Biochemist: The target is a lipoprotein from Hydrotalea: MKAKILMIFCLTGLIAGCSKNKYTTQPQLSLKSVSRTVVAKGQTLSFNIEFTDKEGDVQDSMWIQKVSKVCPTSPIANFTINFQVPNFPSTKNLKGNFDINFINNVTGTGYYYITGCGNVPDTCYFRFVLKDLAGHTSDTLVSPNIVLLP

The starting binder is a nanobody, numbered sequentially along its chain: QVQLQESGGGLVQAGGSLRLSCAASEHTDDIVALGWFRQAPGKEREFVAAINWIFDSTYYADSVKGRFTISRDNAKRTQYLQMSSLKPEDTAVYYCAARIKRPGPRGLNDMDYWGQGTQVTVSS

Modelled complex:
């Protein structure tokens, strides 16, 4: 039986502005912060990702891909995950944030488990794509290189 | 349910080329990745190549990197494996595979639907 890891997905920072048609119909992503780029065993890795969308209809799916530069064919170190964006009322010129949290190489913490390339450091990166309800996809957001320590 | 049909296999001399095709008969938009696997007689099925449709990213086994190229045509719901510089050790049944959208992590080998396979034979 595979362990299920709950990804905590927070939508914060809705903005009701006076500006009309401020954003595009393609959802836009930007990386606002990353908690650290060298992640020891048992440390969390957190991404804060800002999104914008003109129609506010981002409630289809968020896609995340981890890519290892060290063990690129390992099915454990390399994965794709998706999750449903929470349903909330759409607003014009929507702006918000995703908080995406992982934990390196420790299970049972309630954070989404990630691991690297066994007993050697894993230099990797993360890619993010948001798909809205109209079928528009964001450009791919790419993280800085992250080093996961064993 | 997704049905996959491979084509383009055959006999080829070492150093030659083949192009495999895989057409998906299913019209659902739930397919998110396509891949190729192969199985030689007496061996386990092994990963060859994959393309992720969401990230437009490609992956190759070390044994084929630089010689094989995976690509896709979204309009035709078809993927291709261009095989060049073929070697006798590439002889195998080649399987097309598809991954559909599901919650949770999906590694490179995690596929939901499989084709029937097409034989590739590389002679010395």
């Amino acid at each position: 039986m595979k362990a299920k890891i709950l990804m905590i997905f927070c939508l914060t920072g809705l903005i009701a502005g006076c500006s009309k048609n401020k954003y595009t119909t393609q959802p836009q992503l930007s990386l606002k912060s990353v908690s650290r780029t060298v992640v020891a065993k048992g440390q969390t890795l957190s991404f804060n990702i800002e999104f914008t969308d003109k129609e506010g209809d981002v409630q289809d799916s968020m896609w995340i891909q981890k890519v290892s530069k060290v063990c690129p064919t390992s099915p454990i170190a390399n994965f794709t995950i998706n999750f449903q964006v929470p349903n909330f009322p759409s607003t014009k010129n929507l702006k918000g944030n995703f908080d995406i949290n992982f934990i390196n190489n420790v299970t049972g913490t309630g954070y989404y488990y990630i691991t690297g390339c066994g007993n050697v450091p894993d230099t990797c990166y993360f890619r993010f794509v948001l798909k809205d309800l109209a079928g528009h996809t964001s450009d791919t957001l790419v993280s800085p290189n992250i080093v996961l320590l064993p | 349910q997704v049905q996959l049909q491979e084509s383009g296999g055959g006999l080829v001399q070492a150093g030659g080329s083949l192009r495999l095709s895989c057409a998906a008969s299913e019209h659902t938009d739930d397919i998110v990745a396509l891949g190729w696997f192969r199985q030689a007689p007496g061996k386990e099925r092994e990963f060859v190549a994959a393309i992720n449709w969401i990230f437009d990213s490609t992956y190759y086994a070390d044994s084929v990197k630089g010689r094989f190229t995976i690509s896709r045509d979204n309009a035709k719901r078809t993927q291709y494996l261009q095989m060049s510089s073929l070697k006798p050790e590439d002889t195998a049944v080649y399987y097309c595979a598809a991954r559909i959208k599901r919650p949770g992590p999906r590694g490179l080998n995690d596929m939901d639907y499989w084709g029937q396979g097409t034989q590739v034979t590389v002679s010395s």

Structural biologist: All structures and effects here are computed, and none is measured by experiment.

Biochemist: The first mutant combines I54T in the binder's CDR2 with R99G in CDR3. Is it expected to keep, gain or lose binding?

Structural biologist: The starting design has no reliable pose, so neither old residue has assignable contacts. The mutant is likely to lose binding. Its pose is also uncertain, leaving the loss unexplained, and the start remains the parent sequence.

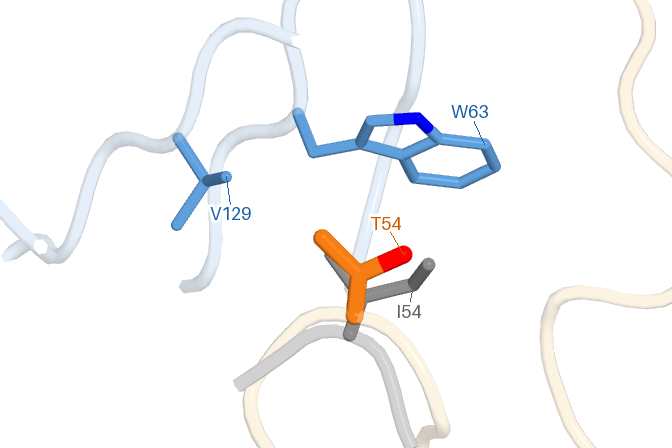
I54T near target W63 and V129, with the old side chain gray, the new one orange and target residues blue. Only one of the repeated predictions is pictured each time, with dashes for its possible hydrogen bonds; some don't hold up in repeat predictions, and the text doesn't count them.

Biochemist: How does N109M, in CDR3, alter the interaction?

Structural biologist: N109 has no known partners either. The predicted interaction is diminished, with no dependable pose to show why. The swap is dropped.

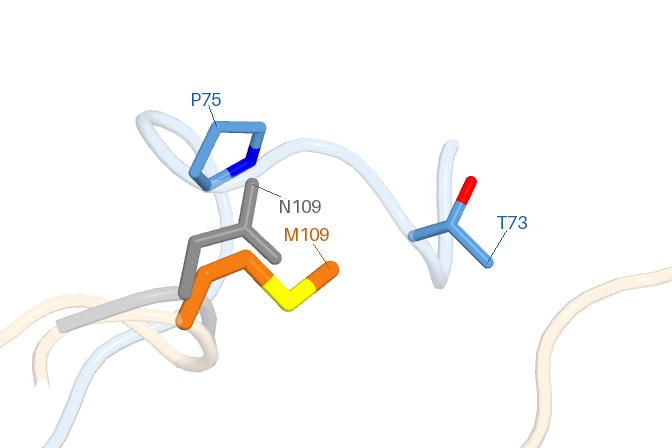
N109M near target T73 and P75.

Biochemist: And P105W, in the same loop: tighter, looser or the same?

Structural biologist: P105 likewise cannot be placed. The prediction is tighter, and a credible pose emerges, with W105 against target I76, F79 and I81. The broad indole probably anchors the loop on this hydrophobic patch, and removing proline may free the backbone to pair with the target. This becomes the parent sequence.

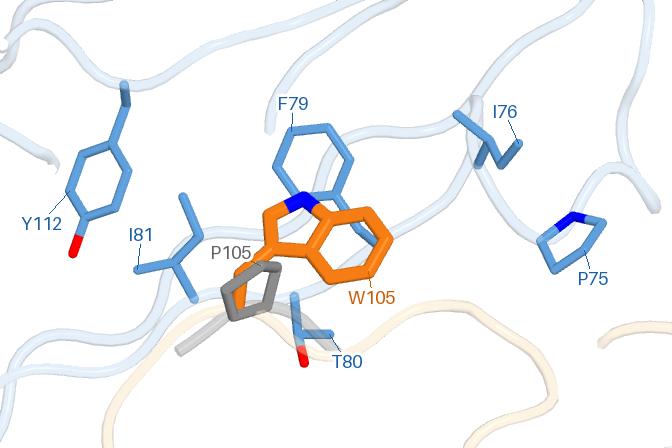
P105W with target I76, F79, I81 and their neighbors.

Biochemist: How do R106S, L108N and N109R together compare with that parent?

Structural biologist: In CDR3, R106 and L108 form backbone hydrogen bonds with the backbones of target T80 and N78, respectively. L108 also rests on target T73, P75 and N78, and N109 on P75. The mutant falls far short in predicted affinity and has no trustworthy pose. Losing leucine's packing could contribute, but the swaps cannot be separated. None is kept.

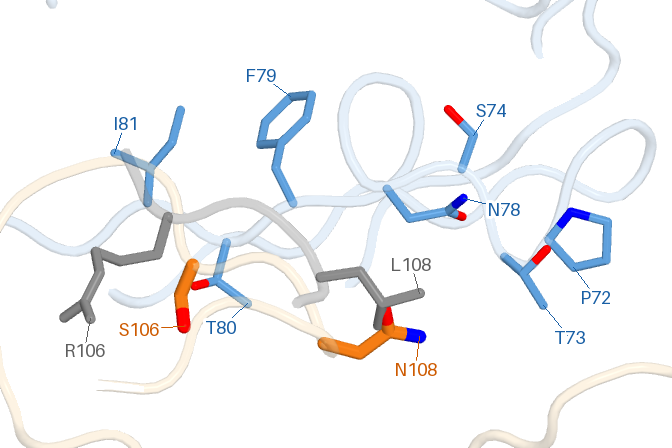
L108N and R106S laid onto the earlier pose, near target T73, N78 and T80.

Biochemist: What is expected if L108N and N109R come with P103E instead?

Structural biologist: P103 only grazes target N82, while L108 and N109 sit against the target loop around P75. This mutant is likely to lose much of its binding, and cannot be placed reliably. Suspicion falls on the shared pair of swaps, without singling out either. The parent stays.

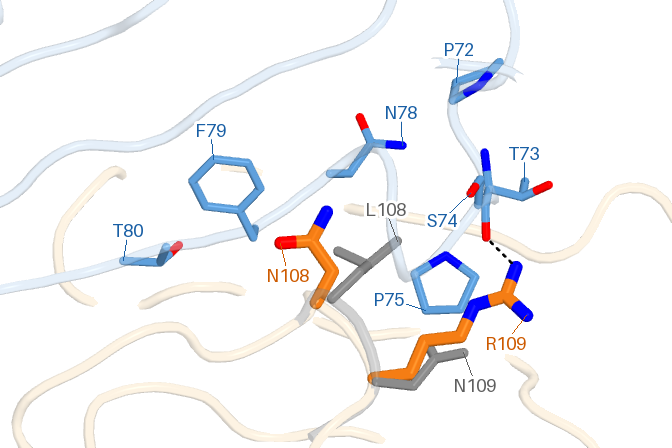
L108N and N109R near target T73, P75 and N78.

Biochemist: What do K101D, W105F and R106S, all in CDR3, do to the interaction?

Structural biologist: K101 forms a salt bridge with target D60 and lies against W63. W105 covers the hydrophobic patch, and R106 pairs with target T80. The modelled interaction is greatly diminished, and the pose becomes uncertain. Aspartate could repel target D60, and phenylalanine offers less surface than tryptophan, though neither effect is isolated. All are discarded.

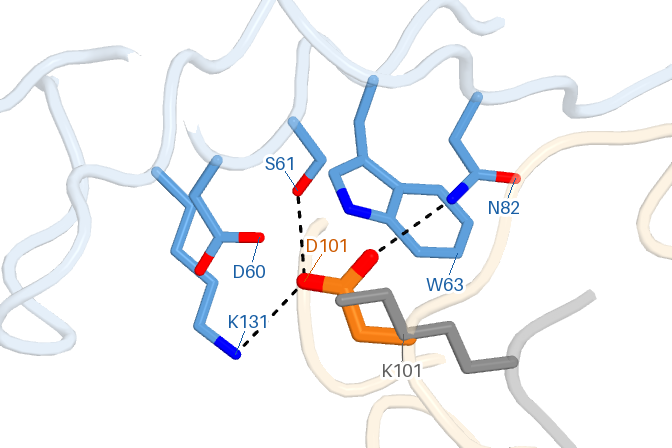
K101D near target D60, W63 and K131.

Biochemist: Your verdict on N52T, in CDR2?

Structural biologist: N52 just brushes target T80. Predicted binding is much looser, with no convincing pose, so asparagine stays. So slight a contact doesn't explain this; threonine's branching may disturb the loop's shape.

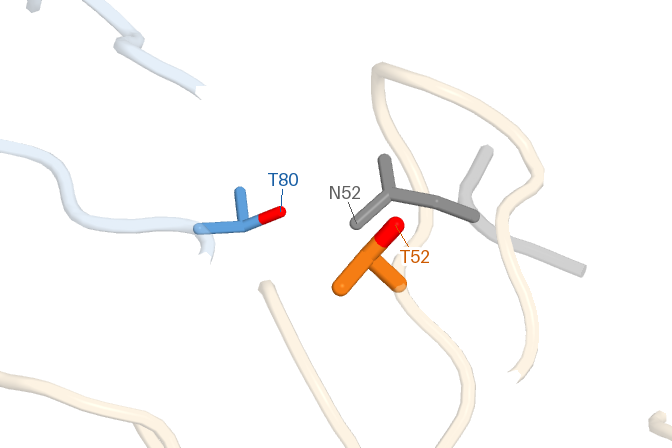
N52T beside target T80.

Biochemist: How does V32T, in CDR1, with R106S and N109R compare with the parent?

Structural biologist: V32 leans on target W63, R106 pairs with T80, and N109 touches P75. The mutant is predicted to outperform the parent and replaces it. T32 and S106 preserve the old contacts, while R109 hydrogen-bonds to the backbone of target T73. Binder S57 gains a hydrogen bond to target Q65, and binder R102 a backbone bond to target N82. Binder I54, R99 and W105 lose contact with target V129, T80 and I81, respectively. No swap earns sole credit, but S106 shows that backbone pairing there needs no arginine.

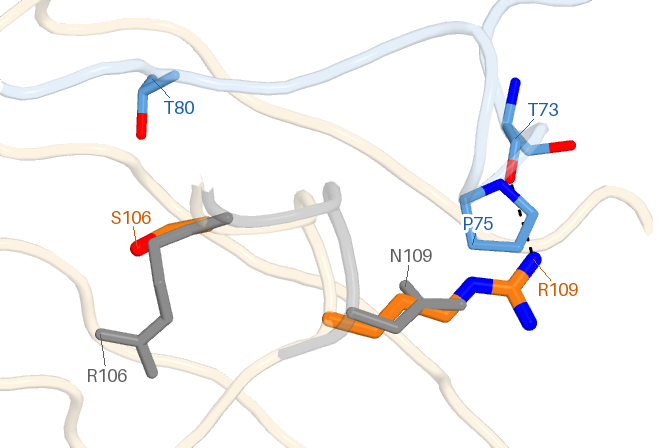
R106S and N109R with target T73, P75 and T80.

Biochemist: Should K101Q with W105K keep, gain or lose binding?

Structural biologist: K101 still meets target D60 and W63, and W105 now lies on target F79 and Y112. A large loss is likely, and the pose is no longer dependable. Giving up a salt bridge and putting a charge against aromatic rings are both plausible costs. The parent stands.

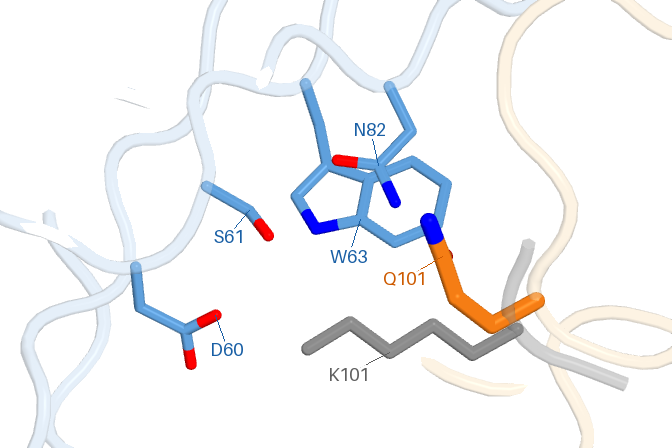
K101Q laid onto the earlier pose, near target D60 and W63.

Biochemist: How does L108N alone alter the interaction?

Structural biologist: L108 sits against target T73 and N78. The computed interaction is greatly diminished, with no reliable pose. In this parent, asparagine may give up leucine's packing without finding polar partners in return. Leucine is retained.

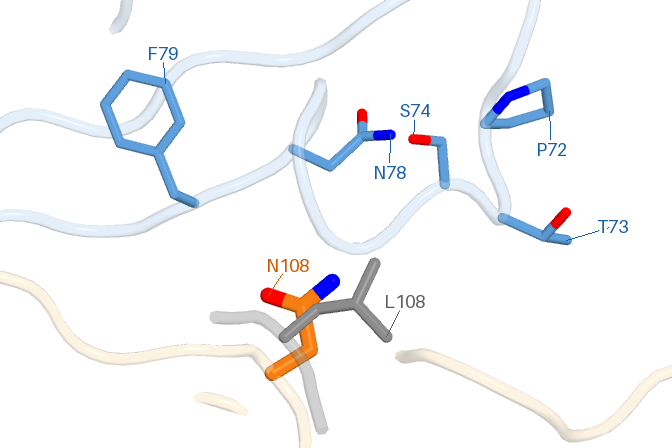
L108N near target T73, N78 and F79.

Biochemist: Is P103E alone tighter, looser or the same?

Structural biologist: P103 still skims target N82. Binding is predicted to be about the same. Glutamate only brushes target N82 and Q84, suggesting a tolerant position at the interface's edge. The parent is unchanged.

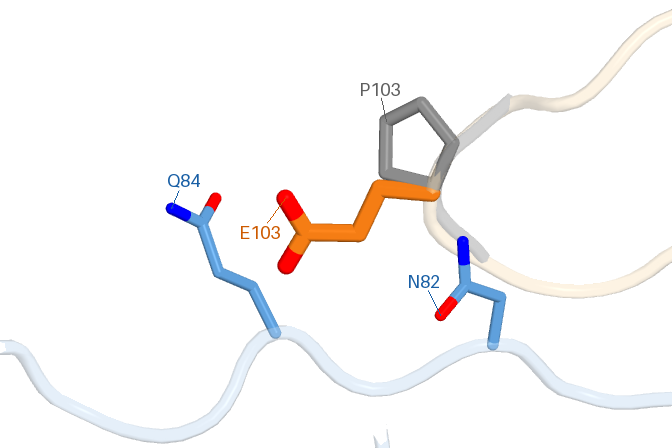
P103E near target N82 and Q84, with the old binder laid onto the new pose.

Biochemist: How does F55R, in CDR2, with G104K, in CDR3, measure up?

Structural biologist: F55 nestles among target W63, I64, Q65, T80, R127, F128 and V129, and makes a backbone hydrogen bond to R127. G104 pairs with the backbone of target N82. Predicted affinity falls far short of the parent's, without a credible pose. Arginine would bring charge into a largely nonpolar site beside target R127, and lysine might crowd the backbone pairing. Neither is adopted.

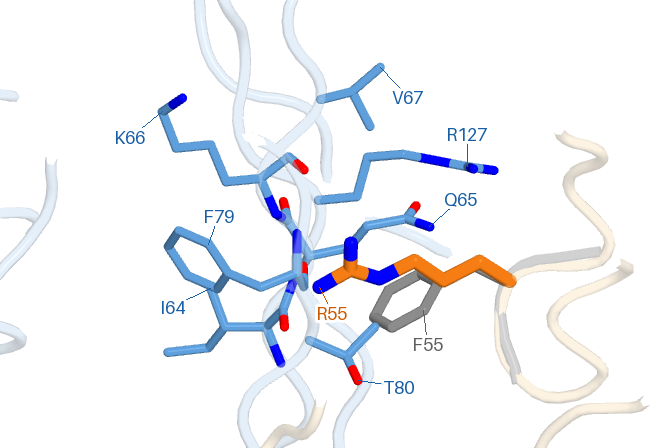
F55R laid onto the earlier pose, near target I64, Q65, T80 and R127.

Biochemist: What is expected of N52D with Y59E, both in CDR2?

Structural biologist: N52 lightly touches target T80, and Y59 hydrogen-bonds to target Q65. The mutant is likely to gain binding and becomes the parent. D52 only grazes target Q65 and T80, and E59 only P72, so their own contacts explain little. The benefit may come from resettling: binder I54 regains target V129, S57 bonds to target R127, and L108 exchanges target T73 for F79. Meanwhile F55 loses its packing on target T80 and its bond to R127.

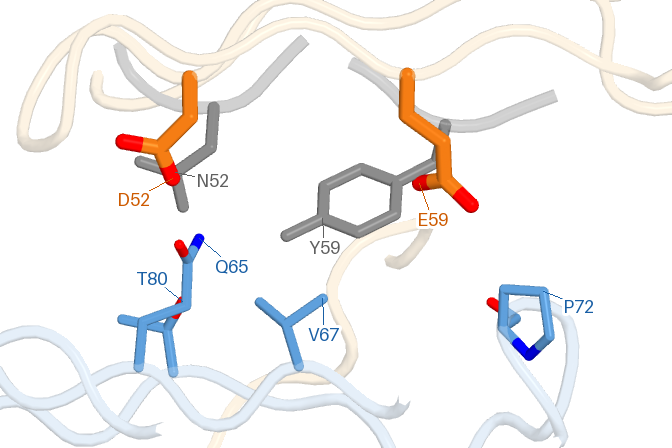
Y59E and N52D with target Q65, P72 and T80.

Biochemist: What does G107H, in CDR3, do to the interaction?

Structural biologist: G107 makes only glancing contact with target N78. The predicted interaction is diminished. Histidine rests on target P75 and bonds to the backbones of P75 and N78, and binder F55 and K101 gain contacts too. However, binder L108 comes off target N78 and F79. The added bulk may displace its neighbor at a net cost, so glycine stays.

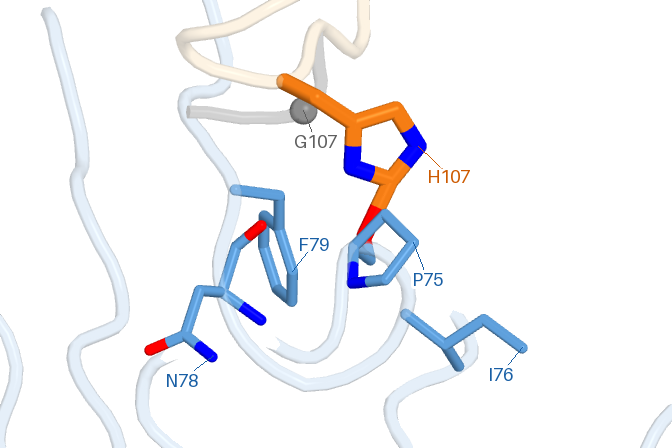
G107H with target P75, N78 and F79.

Biochemist: And L108N in the present parent: tighter, looser or the same?

Structural biologist: L108 now lies against target Q65, N78 and F79. Tighter, by prediction, and the swap is carried forward. N108 keeps that packing, hydrogen-bonds to target Q65 and T80 and to the backbones of K66 and T80, and pairs its backbone with N78. Binder D52 gains a bond to target Q65, while F55 regains target T80 and makes a backbone bond to T140.

This parent differs from the one where L108N alone fares badly only by N52D and Y59E. Those swaps probably bring position 108 within reach of polar partners, perhaps also freeing target Q65 from the tyrosine.

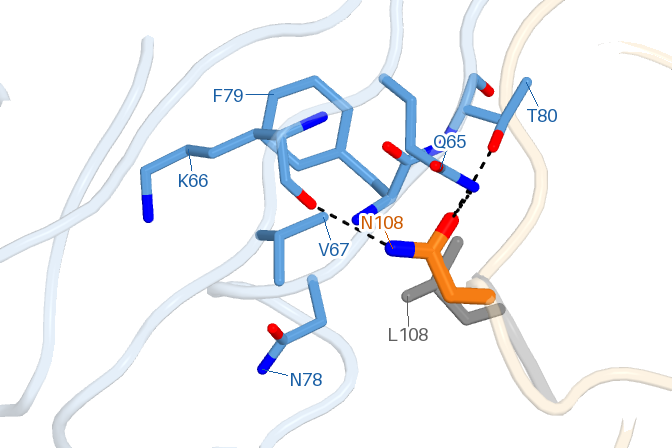
L108N with target Q65, K66, N78, F79 and T80.

Biochemist: How do D52E, F55M and G104V together compare with the parent?

Structural biologist: D52 bonds to target Q65, F55 fills the site between target W63 and V129, and G104 pairs with target N82. The mutant falls far short in predicted affinity, with no dependable pose, and is rejected. Glutamate may be too long, methionine lacks the flat ring, and valine may hinder the pairing. Positions 55 and 104 only ever change together, so their separate importance is uncertain.

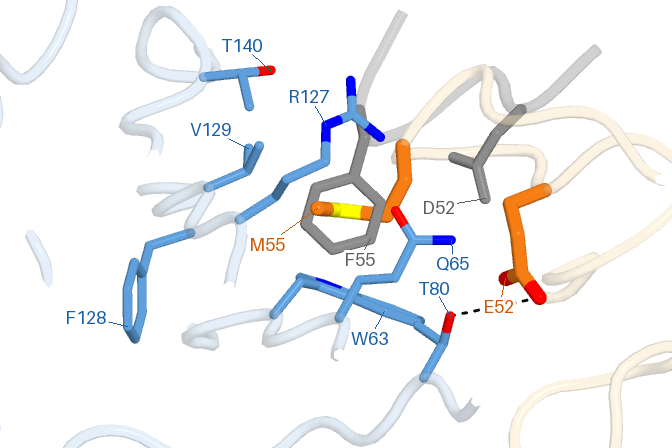
F55M and D52E near target W63, Q65, R127 and V129.

Biochemist: Which design is best overall?

Structural biologist: The one carrying V32T, N52D, Y59E, P105W, R106S, L108N and N109R. It has a confident pose and is predicted to bind far better than the start: QVQLQESGGGLVQAGGSLRLSCAASEHTDDITALGWFRQAPGKEREFVAAIDWIFDSTEYADSVKGRFTISRDNAKRTQYLQMSSLKPEDTAVYYCAARIKRPGWSGNRDMDYWGQGTQVTVSS

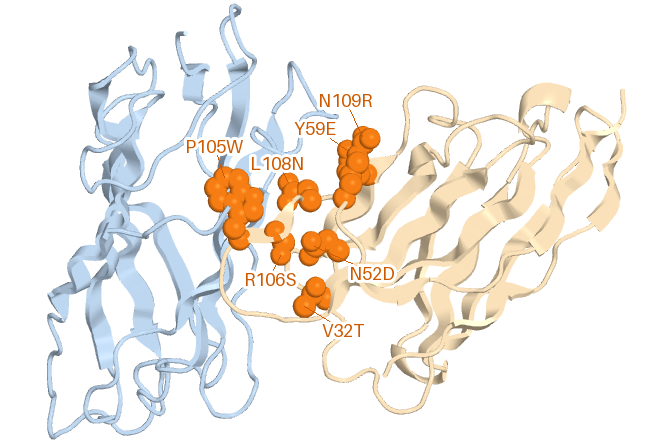
The final complex, with the target pale blue, the binder pale orange and side chains differing from the start as orange spheres.

Biochemist: What does this target want from a binder?

Structural biologist: The predictions favor a CDR3 that runs alongside a target strand, with binder G104, S106 and N108 pairing backbone to backbone with target N82, T80 and N78. They also favor aromatic anchors: W105 on target F79, and F55 among target W63, R127 and V129. Binder T32, I54 and K101 surround target W63, although K101 ends up near the like charge of target K131, without its earlier salt bridge.

Short polar side chains, binder D52 and N108, suit target Q65, but asparagine at 108 helps only once the CDR2 swaps are present. Binder S57 bonds to target R127, R109 rests on target T73, and position 103 accepts proline or glutamate.

The predictions disfavor threonine at binder position 52 and histidine at 107. More tentatively, since these swaps come only in combinations, they disfavor replacing either aromatic anchor, removing the lysine at 101 or adding a side chain at 104.